Mutating a nanobody against a winged helix-turn-helix protein

The starting design is a nanobody with this sequence: QLQLVESGGGLVQAGGSMRLSCAASRNIGNYESGWHRQAPGKQRELVAKIVRRYAIYADSVKGRFTISRDNTKNTVYLQMNSLKVEDTAVYYCAALDLGTLDSYWGQGTQVTVSS

Its target is a winged helix-turn-helix domain-containing protein, or one domain of it: MEKATEIKLTKSEQRVFDYMVQFGSITSLEAITDLGNTRLSATIFTLKKKGVVIGGETITVTNRFKEKRYVKRYYIG

Co-folded model of the target and the binder:
Amino acid sequence: MEKATEIKLTKSEQRVFDYMVQFGSITSLEAITDLGNTRLSATIFTLKKKGVVIGGETITVTNRFKEKRYVKRYYIG
Amino acid sequence: QLQLVESGGGLVQAGGSMRLSCAASRNIGNYESGWHRQAPGKQRELVAKIVRRYAIYADSVKGRFTISRDNTKNTVYLQMNSLKVEDTAVYYCAALDLGTLDSYWGQGTQVTVSS
């Protein structure tokens, strides 16, 4: 029998969790545009508090003004 | 493709217990798998699922239901304790292939909880 961590997620936590599982990662822009979640870092925090192992990486994106911007991408580790 | 066959449903008195089984036609270790239910006149809702090392439960069943998976038997179980009349529904096994995002569903098994 495989041992699993039992968790209960709020609706908003579940949507972020499922997004990371299904699409591999999530950024704040994706959270806003795809889920309507404007507080991704807070949701990540509560997921971690509930025992979800979440990693993060900083990625570089170039905006339309050719300026480098640094965004955090979260994934289930 | 992947076939899922539920078993274990039936009639049970309130306060009782029941275990549902879902046999998969091949290894499901790389799938998200679990149970949904649909009561008459209501929308289908998630009951419990296993994905990676996490078991996730709906509010209404946490503490009473336990999901588990036996990868050697390609089987997912739902142990249902302290059953209530409100748990009466058709229970469906479901699996999601995490590589393709294809979903697979069983035919459903009726669970009826009498008072």

The nanobody's CDR2 pairs backbone to backbone with target Thr5 and Ile7 and sets side chains against the helix bearing Phe17 and Val21. CDR3 meets the same helix, while the framework touches the target's N-terminal stretch. Numbering is sequential along each chain, with no antibody scheme. All structures and binding effects here are computed, and none is measured.

Problem: Binder Arg52 hydrogen-bonds to the backbone of target Ile76. What does R52L do?

Solution: Predicted binding is stronger, and this mutant becomes the working design. Leu52 rests against Ile76, while binder Arg69 loses a backbone hydrogen bond to target Glu2. Nonpolar contact may be a useful trade in this setting.

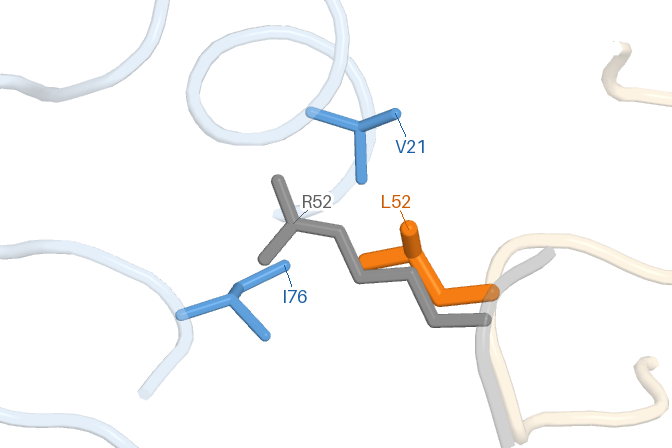
R52L is shown with the old side chain in gray, the new in orange, and target Val21 and Ile76 in blue. These views use one predicted model apiece and draw its polar contacts as dashes; the text counts only contacts that most of the models share.

Problem: Binder Val51 sits against target Phe17 and Val21. How does V51Y fare?

Solution: It is predicted to be highly damaging and is dropped. No reliable pose emerges, probably because tyrosine is too bulky to fit against the helix.

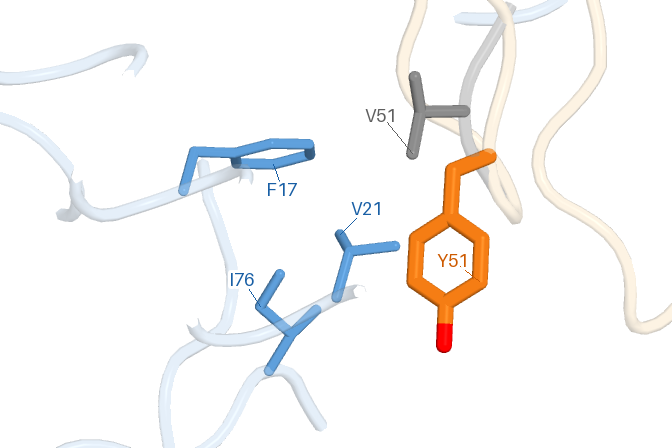
V51Y is shown with target Phe17, Val21 and Ile76.

Problem: Binder Leu52 touches target Ile76. What follows from L52M?

Solution: The mutation is predicted to be neutral, so leucine stays. Methionine also touches Ile76, and binder Tyr57 gains a backbone hydrogen bond to target Ile7. Either nonpolar side chain seems to serve.

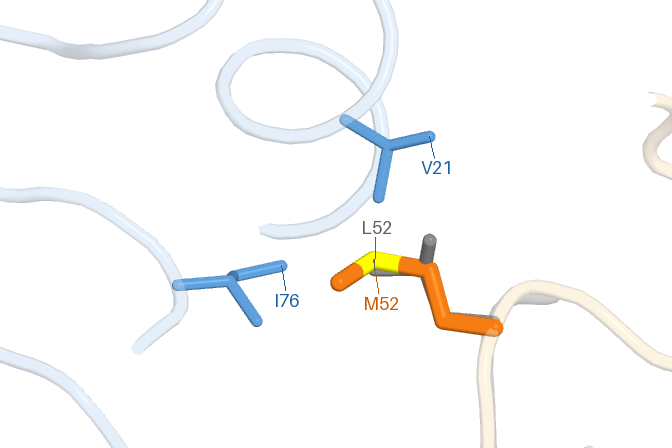
L52M appears beside target Val21 and Ile76.

Problem: Binder Tyr54 contacts target Thr5, Ile7, Phe17 and Val52 and hydrogen-bonds to the Val53 backbone. What about L52M/Y54H, which also alters the contact with target Ile76?

Solution: Predicted binding is far weaker, with no dependable pose. Since L52M alone is tolerated, histidine is the likely cause, perhaps lacking tyrosine's reach and nonpolar surface.

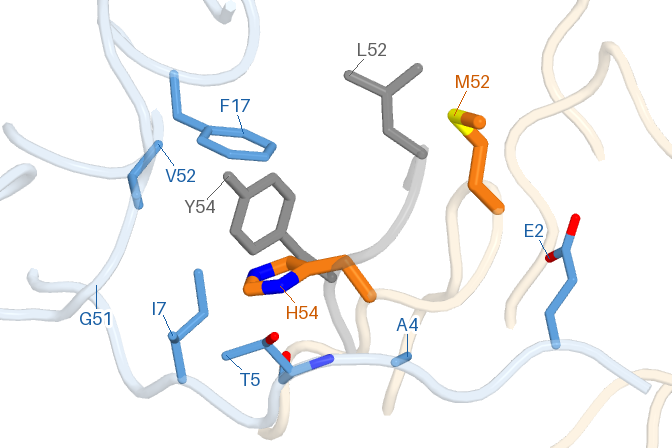
L52M/Y54H is overlaid on the earlier pose, near target Thr5, Ile7, Phe17 and Val52.

Problem: Binder Val51 meets target Phe17 and Val21, and Leu96 in CDR3 meets target Gln22. What is the effect of V51Y/L96D?

Solution: The pair is expected to reduce affinity sharply, and the binder cannot be placed with confidence. V51Y does this alone, so the aspartate's effect is unknown.

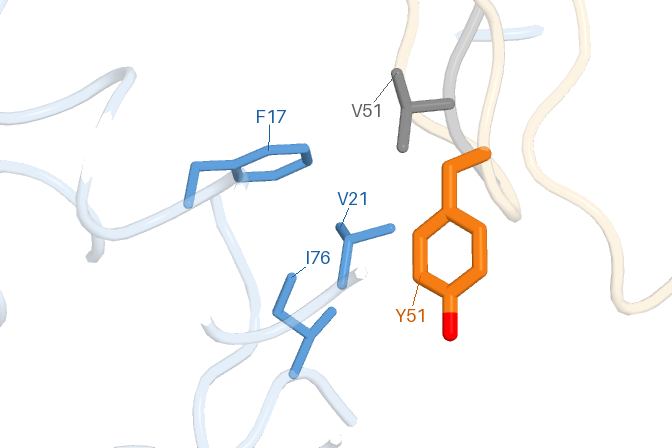
V51Y is drawn with target Phe17, Val21 and Ile76.

Problem: Gly29 in CDR1 has no steady target contact, and binder Lys49 forms a salt bridge with target Asp18. How does G29I/K49N compare?

Solution: It is predicted to be strongly deleterious and yields no trustworthy pose. Losing the salt bridge is one plausible cause and restricting a flexible glycine another, but the two are not separated.

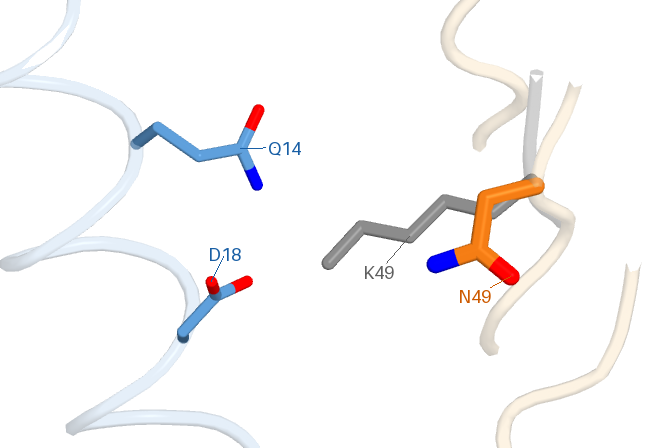
K49N appears with target Gln14 and Asp18.

Problem: Binder Tyr54 lies among target Thr5, Ile7, Phe17 and Val52. What happens with Y54E?

Solution: Predicted binding is much weaker, and the pose is uncertain. Burying a carboxylate among mostly nonpolar residues is probably costly.

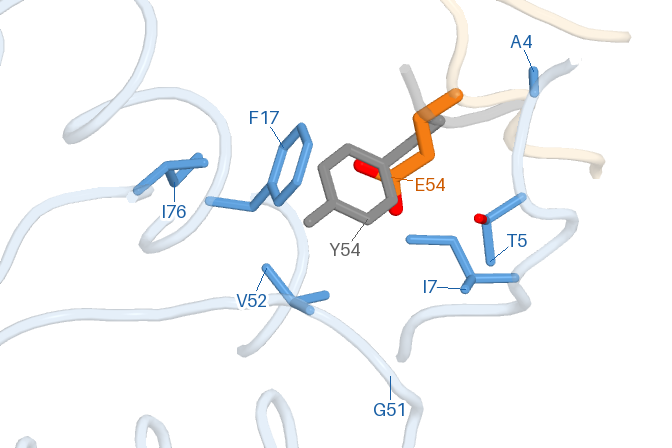
Y54E is overlaid on the earlier pose, near target Ile7, Phe17 and Val52.

Problem: Binder Tyr57 leans on target Glu6. What does Y57N bring?

Solution: The mutation is predicted to be beneficial and joins R52L in the working design. Asn57 only grazes target Glu6 and Ile7, but binder Ile50 now meets target Ala4, binder Tyr77 meets target Met1, and binder Arg69 recovers its backbone bond to target Glu2. A smaller residue may let the target's N-terminus settle closer.

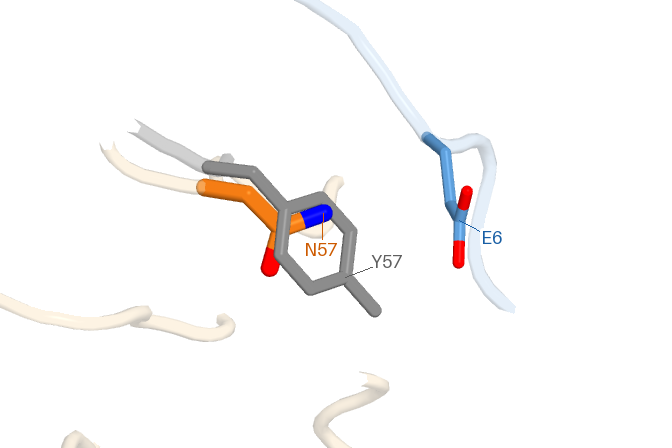
Y57N is shown beside target Glu6.

Problem: Binder Ala55 pairs with the backbone of target Thr5 and Ile7 and touches Glu6, while Ser103 in CDR3 has no lasting contact. What comes of A55T/S103P?

Solution: The pair is expected to enhance affinity, and both mutations are carried forward. Thr55 keeps the backbone pairing, and Pro103 still lacks a steady contact. Binder Asn57 gains a hydrogen bond to target Glu6 and binder Ser68 reaches target Met1, though binder Tyr54 leaves target Thr5. Threonine may favor the extended backbone and proline may stiffen CDR3, but neither can be credited alone.

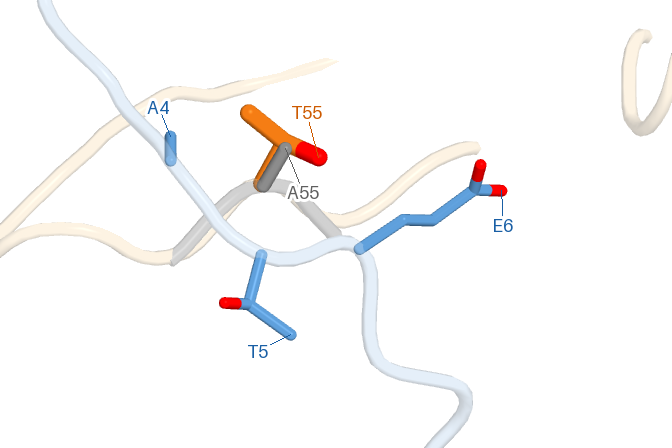
A55T is drawn with target Ala4, Thr5 and Glu6.

Problem: Binder Leu52 now contacts target Val21 and Ile76. What does the reversion L52R do?

Solution: Predicted binding is about the same, and leucine is retained. Arginine merely brushes both residues. Leucine's earlier advantage seems to depend on the surrounding sequence, for reasons the contacts do not explain.

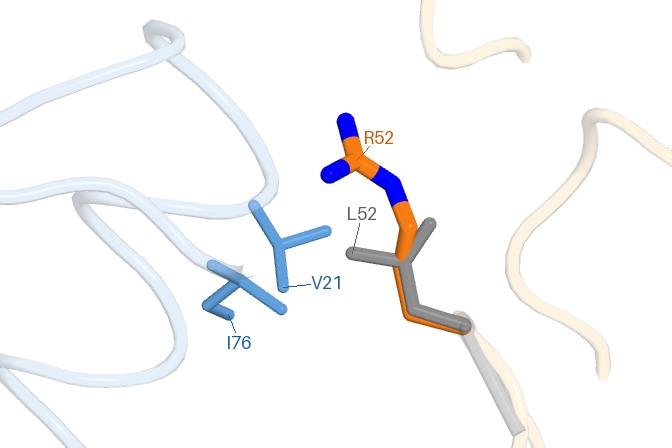
L52R appears with target Val21 and Ile76.

Problem: Binder Asn57 hydrogen-bonds to target Glu6. How does N57R fare?

Solution: It is predicted to be deleterious. Arginine forms a salt bridge with Glu6, but binder Ile50, Ser68 and Arg69 lose their packing against target Ala4, Met1 and Glu2, respectively. The long side chain may displace the target's N-terminus.

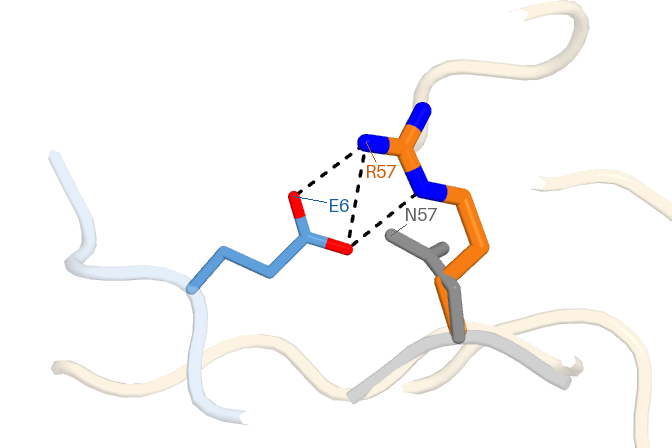
N57R is shown beside target Glu6.

Problem: Binder Tyr54 touches target Ile7, Phe17 and Val52 and bonds to the Val53 backbone. What about Y54L?

Solution: A large loss of affinity is expected, and no convincing pose is found. Hydrophobicity alone appears insufficient, as leucine has neither the ring nor the hydroxyl.

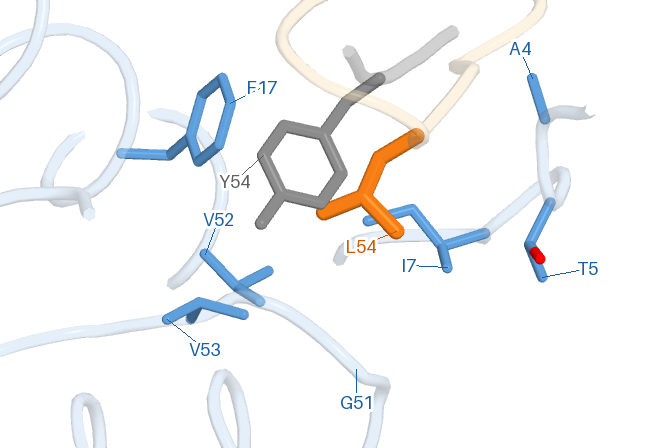
Y54L is drawn among target Ile7, Phe17, Val52 and Val53.

Problem: Binder Ile56 nestles against target Ile7, Gln14 and Phe17. What is the effect of I56F?

Solution: Predicted binding is far weaker. Phenylalanine touches target Ile7, Leu9 and Phe17 but loses Gln14, and packing against target Ala4, Glu2 and Gln22 disappears elsewhere. The larger ring probably shifts the binder.

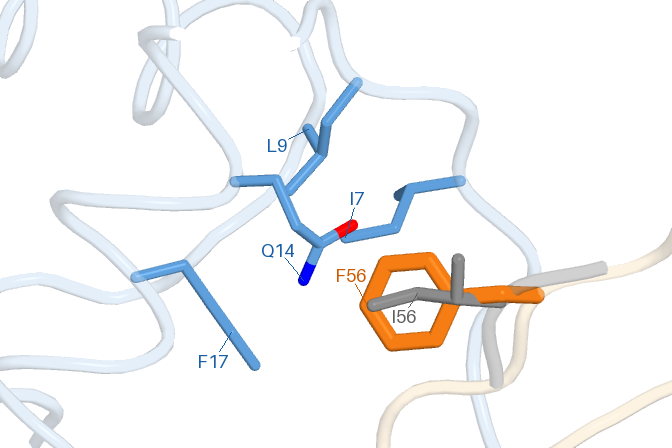
I56F appears with target Ile7, Leu9, Gln14 and Phe17.

Problem: Binder Tyr54 combines a hydrogen bond to target Val53 with contacts to Ile7, Phe17 and Val52. How does Y54W compare?

Solution: This mutation is predicted to be severely damaging. Tryptophan keeps the nonpolar contacts but lacks the hydrogen bond. Binder Asp59 also loses its salt bridge to target Lys8, and binder Ser68 leaves target Met1. The site seems to need tyrosine's particular size and hydroxyl.

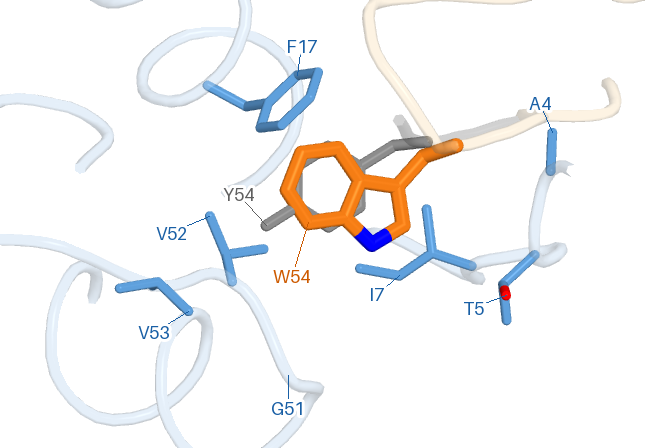
Y54W is shown among target Ile7, Phe17, Val52 and Val53.

Problem: Binder Asn57 has target Glu6 as its hydrogen-bond partner. What happens with N57K?

Solution: It is expected to reduce affinity. Lysine lies against Glu6 and forms a salt bridge, yet packing against target Met1, Glu2 and Ala4 is lost. As with arginine, the charge pair apparently cannot repay the cost of a longer side chain.

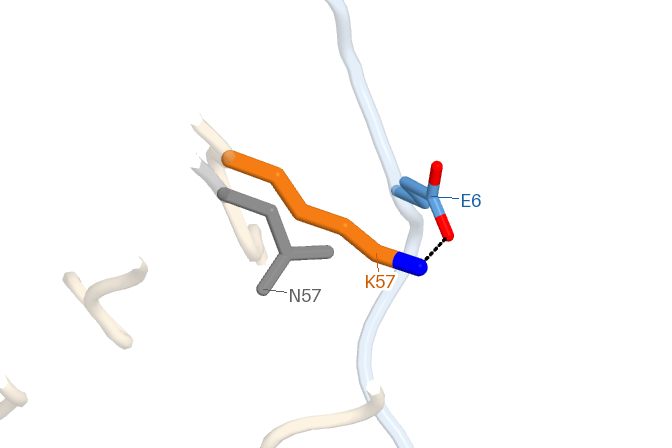
N57K is drawn beside target Glu6.

Problem: Binder Arg53 hydrogen-bonds to the backbones of target Thr5 and Gly77, and Leu98 in CDR3 touches target Val21. What does R53V/L98H do?

Solution: Predicted binding is much weaker, without a reliable pose. Valine may forfeit the Gly77 bond, or histidine may suit nonpolar Val21 poorly, but neither mutation is tried alone.

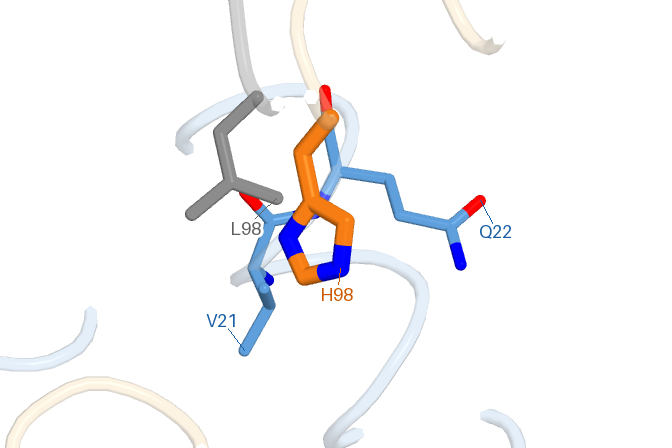
L98H is overlaid on the earlier pose, near target Val21 and Gln22.

Problem: Binder Leu52 contacts target Val21 and Ile76, and binder Ile56 contacts target Ile7, Gln14 and Phe17. What follows from L52R/I56L?

Solution: The pair is predicted to be highly deleterious. Arg52 only skims its neighbors, Leu56 touches target Ile7 and Leu9 but leaves Gln14 and Phe17, and packing on the target's N-terminus loosens. Since L52R alone is tolerated, I56L is the likely cause, suggesting that isoleucine's branching matters.

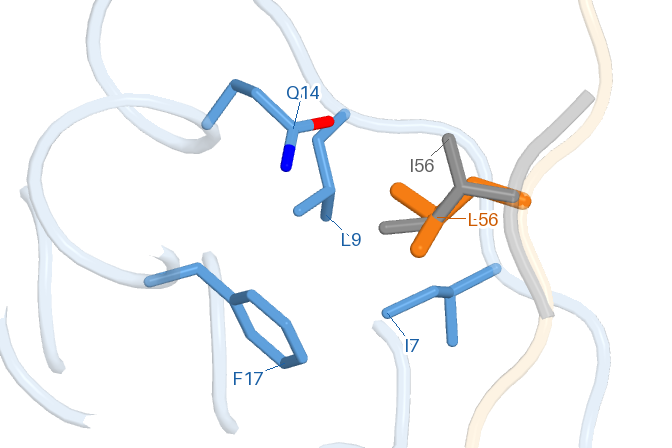
I56L appears with target Ile7, Leu9, Gln14 and Phe17.

Problem: Binder Ile56 spans target Ile7 and the helix residues Gln14 and Phe17. How does I56Q fare?

Solution: Predicted binding is weaker, so isoleucine stays. Glutamine keeps only Ile7, and the binder loses its salt bridge to target Asp18 and contacts with Ala4 and Met1, although binder Tyr54 regains target Thr5. A polar amide probably fills this site poorly, but the contacts do not explain why it costs less than phenylalanine.

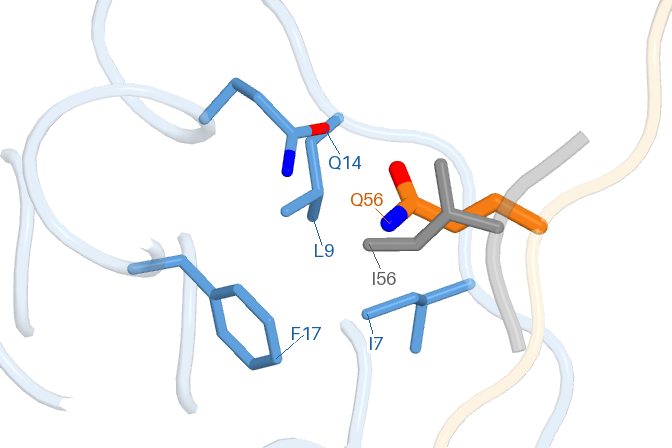
I56Q is shown with target Ile7, Leu9, Gln14 and Phe17.

The best design overall is R52L/A55T/Y57N/S103P, with a confidently modelled interface and far stronger predicted binding than the start: QLQLVESGGGLVQAGGSMRLSCAASRNIGNYESGWHRQAPGKQRELVAKIVLRYTINADSVKGRFTISRDNTKNTVYLQMNSLKVEDTAVYYCAALDLGTLDPYWGQGTQVTVSS

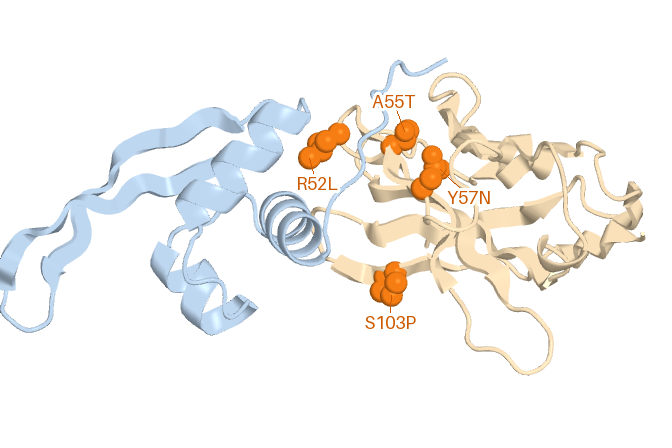
The final complex shows the target in pale blue, the binder in pale orange and the mutated side chains as orange spheres.

The predictions favor a binder whose CDR2 pairs with the backbone of target Thr5 and Ile7 and fits closely around Phe17. On the binder, that means a small valine at 51, tyrosine with its ring and hydroxyl at 54, and isoleucine at 56. A short asparagine at 57 is favored, apparently letting the target's N-terminus lie against the binder, and Thr55 and Pro103 are favored as a pair. Position 52 is more permissive, with leucine a sound choice. Binder Lys49, Arg53, Leu96 and Leu98 are reasonable to keep for their contacts, though they are changed only in double mutants.

The predictions disfavor a bulky ring at 51, replacements at 54 or 56 even when chemically similar, and long, positively charged residues at 57, which gain a salt bridge but give up packing elsewhere.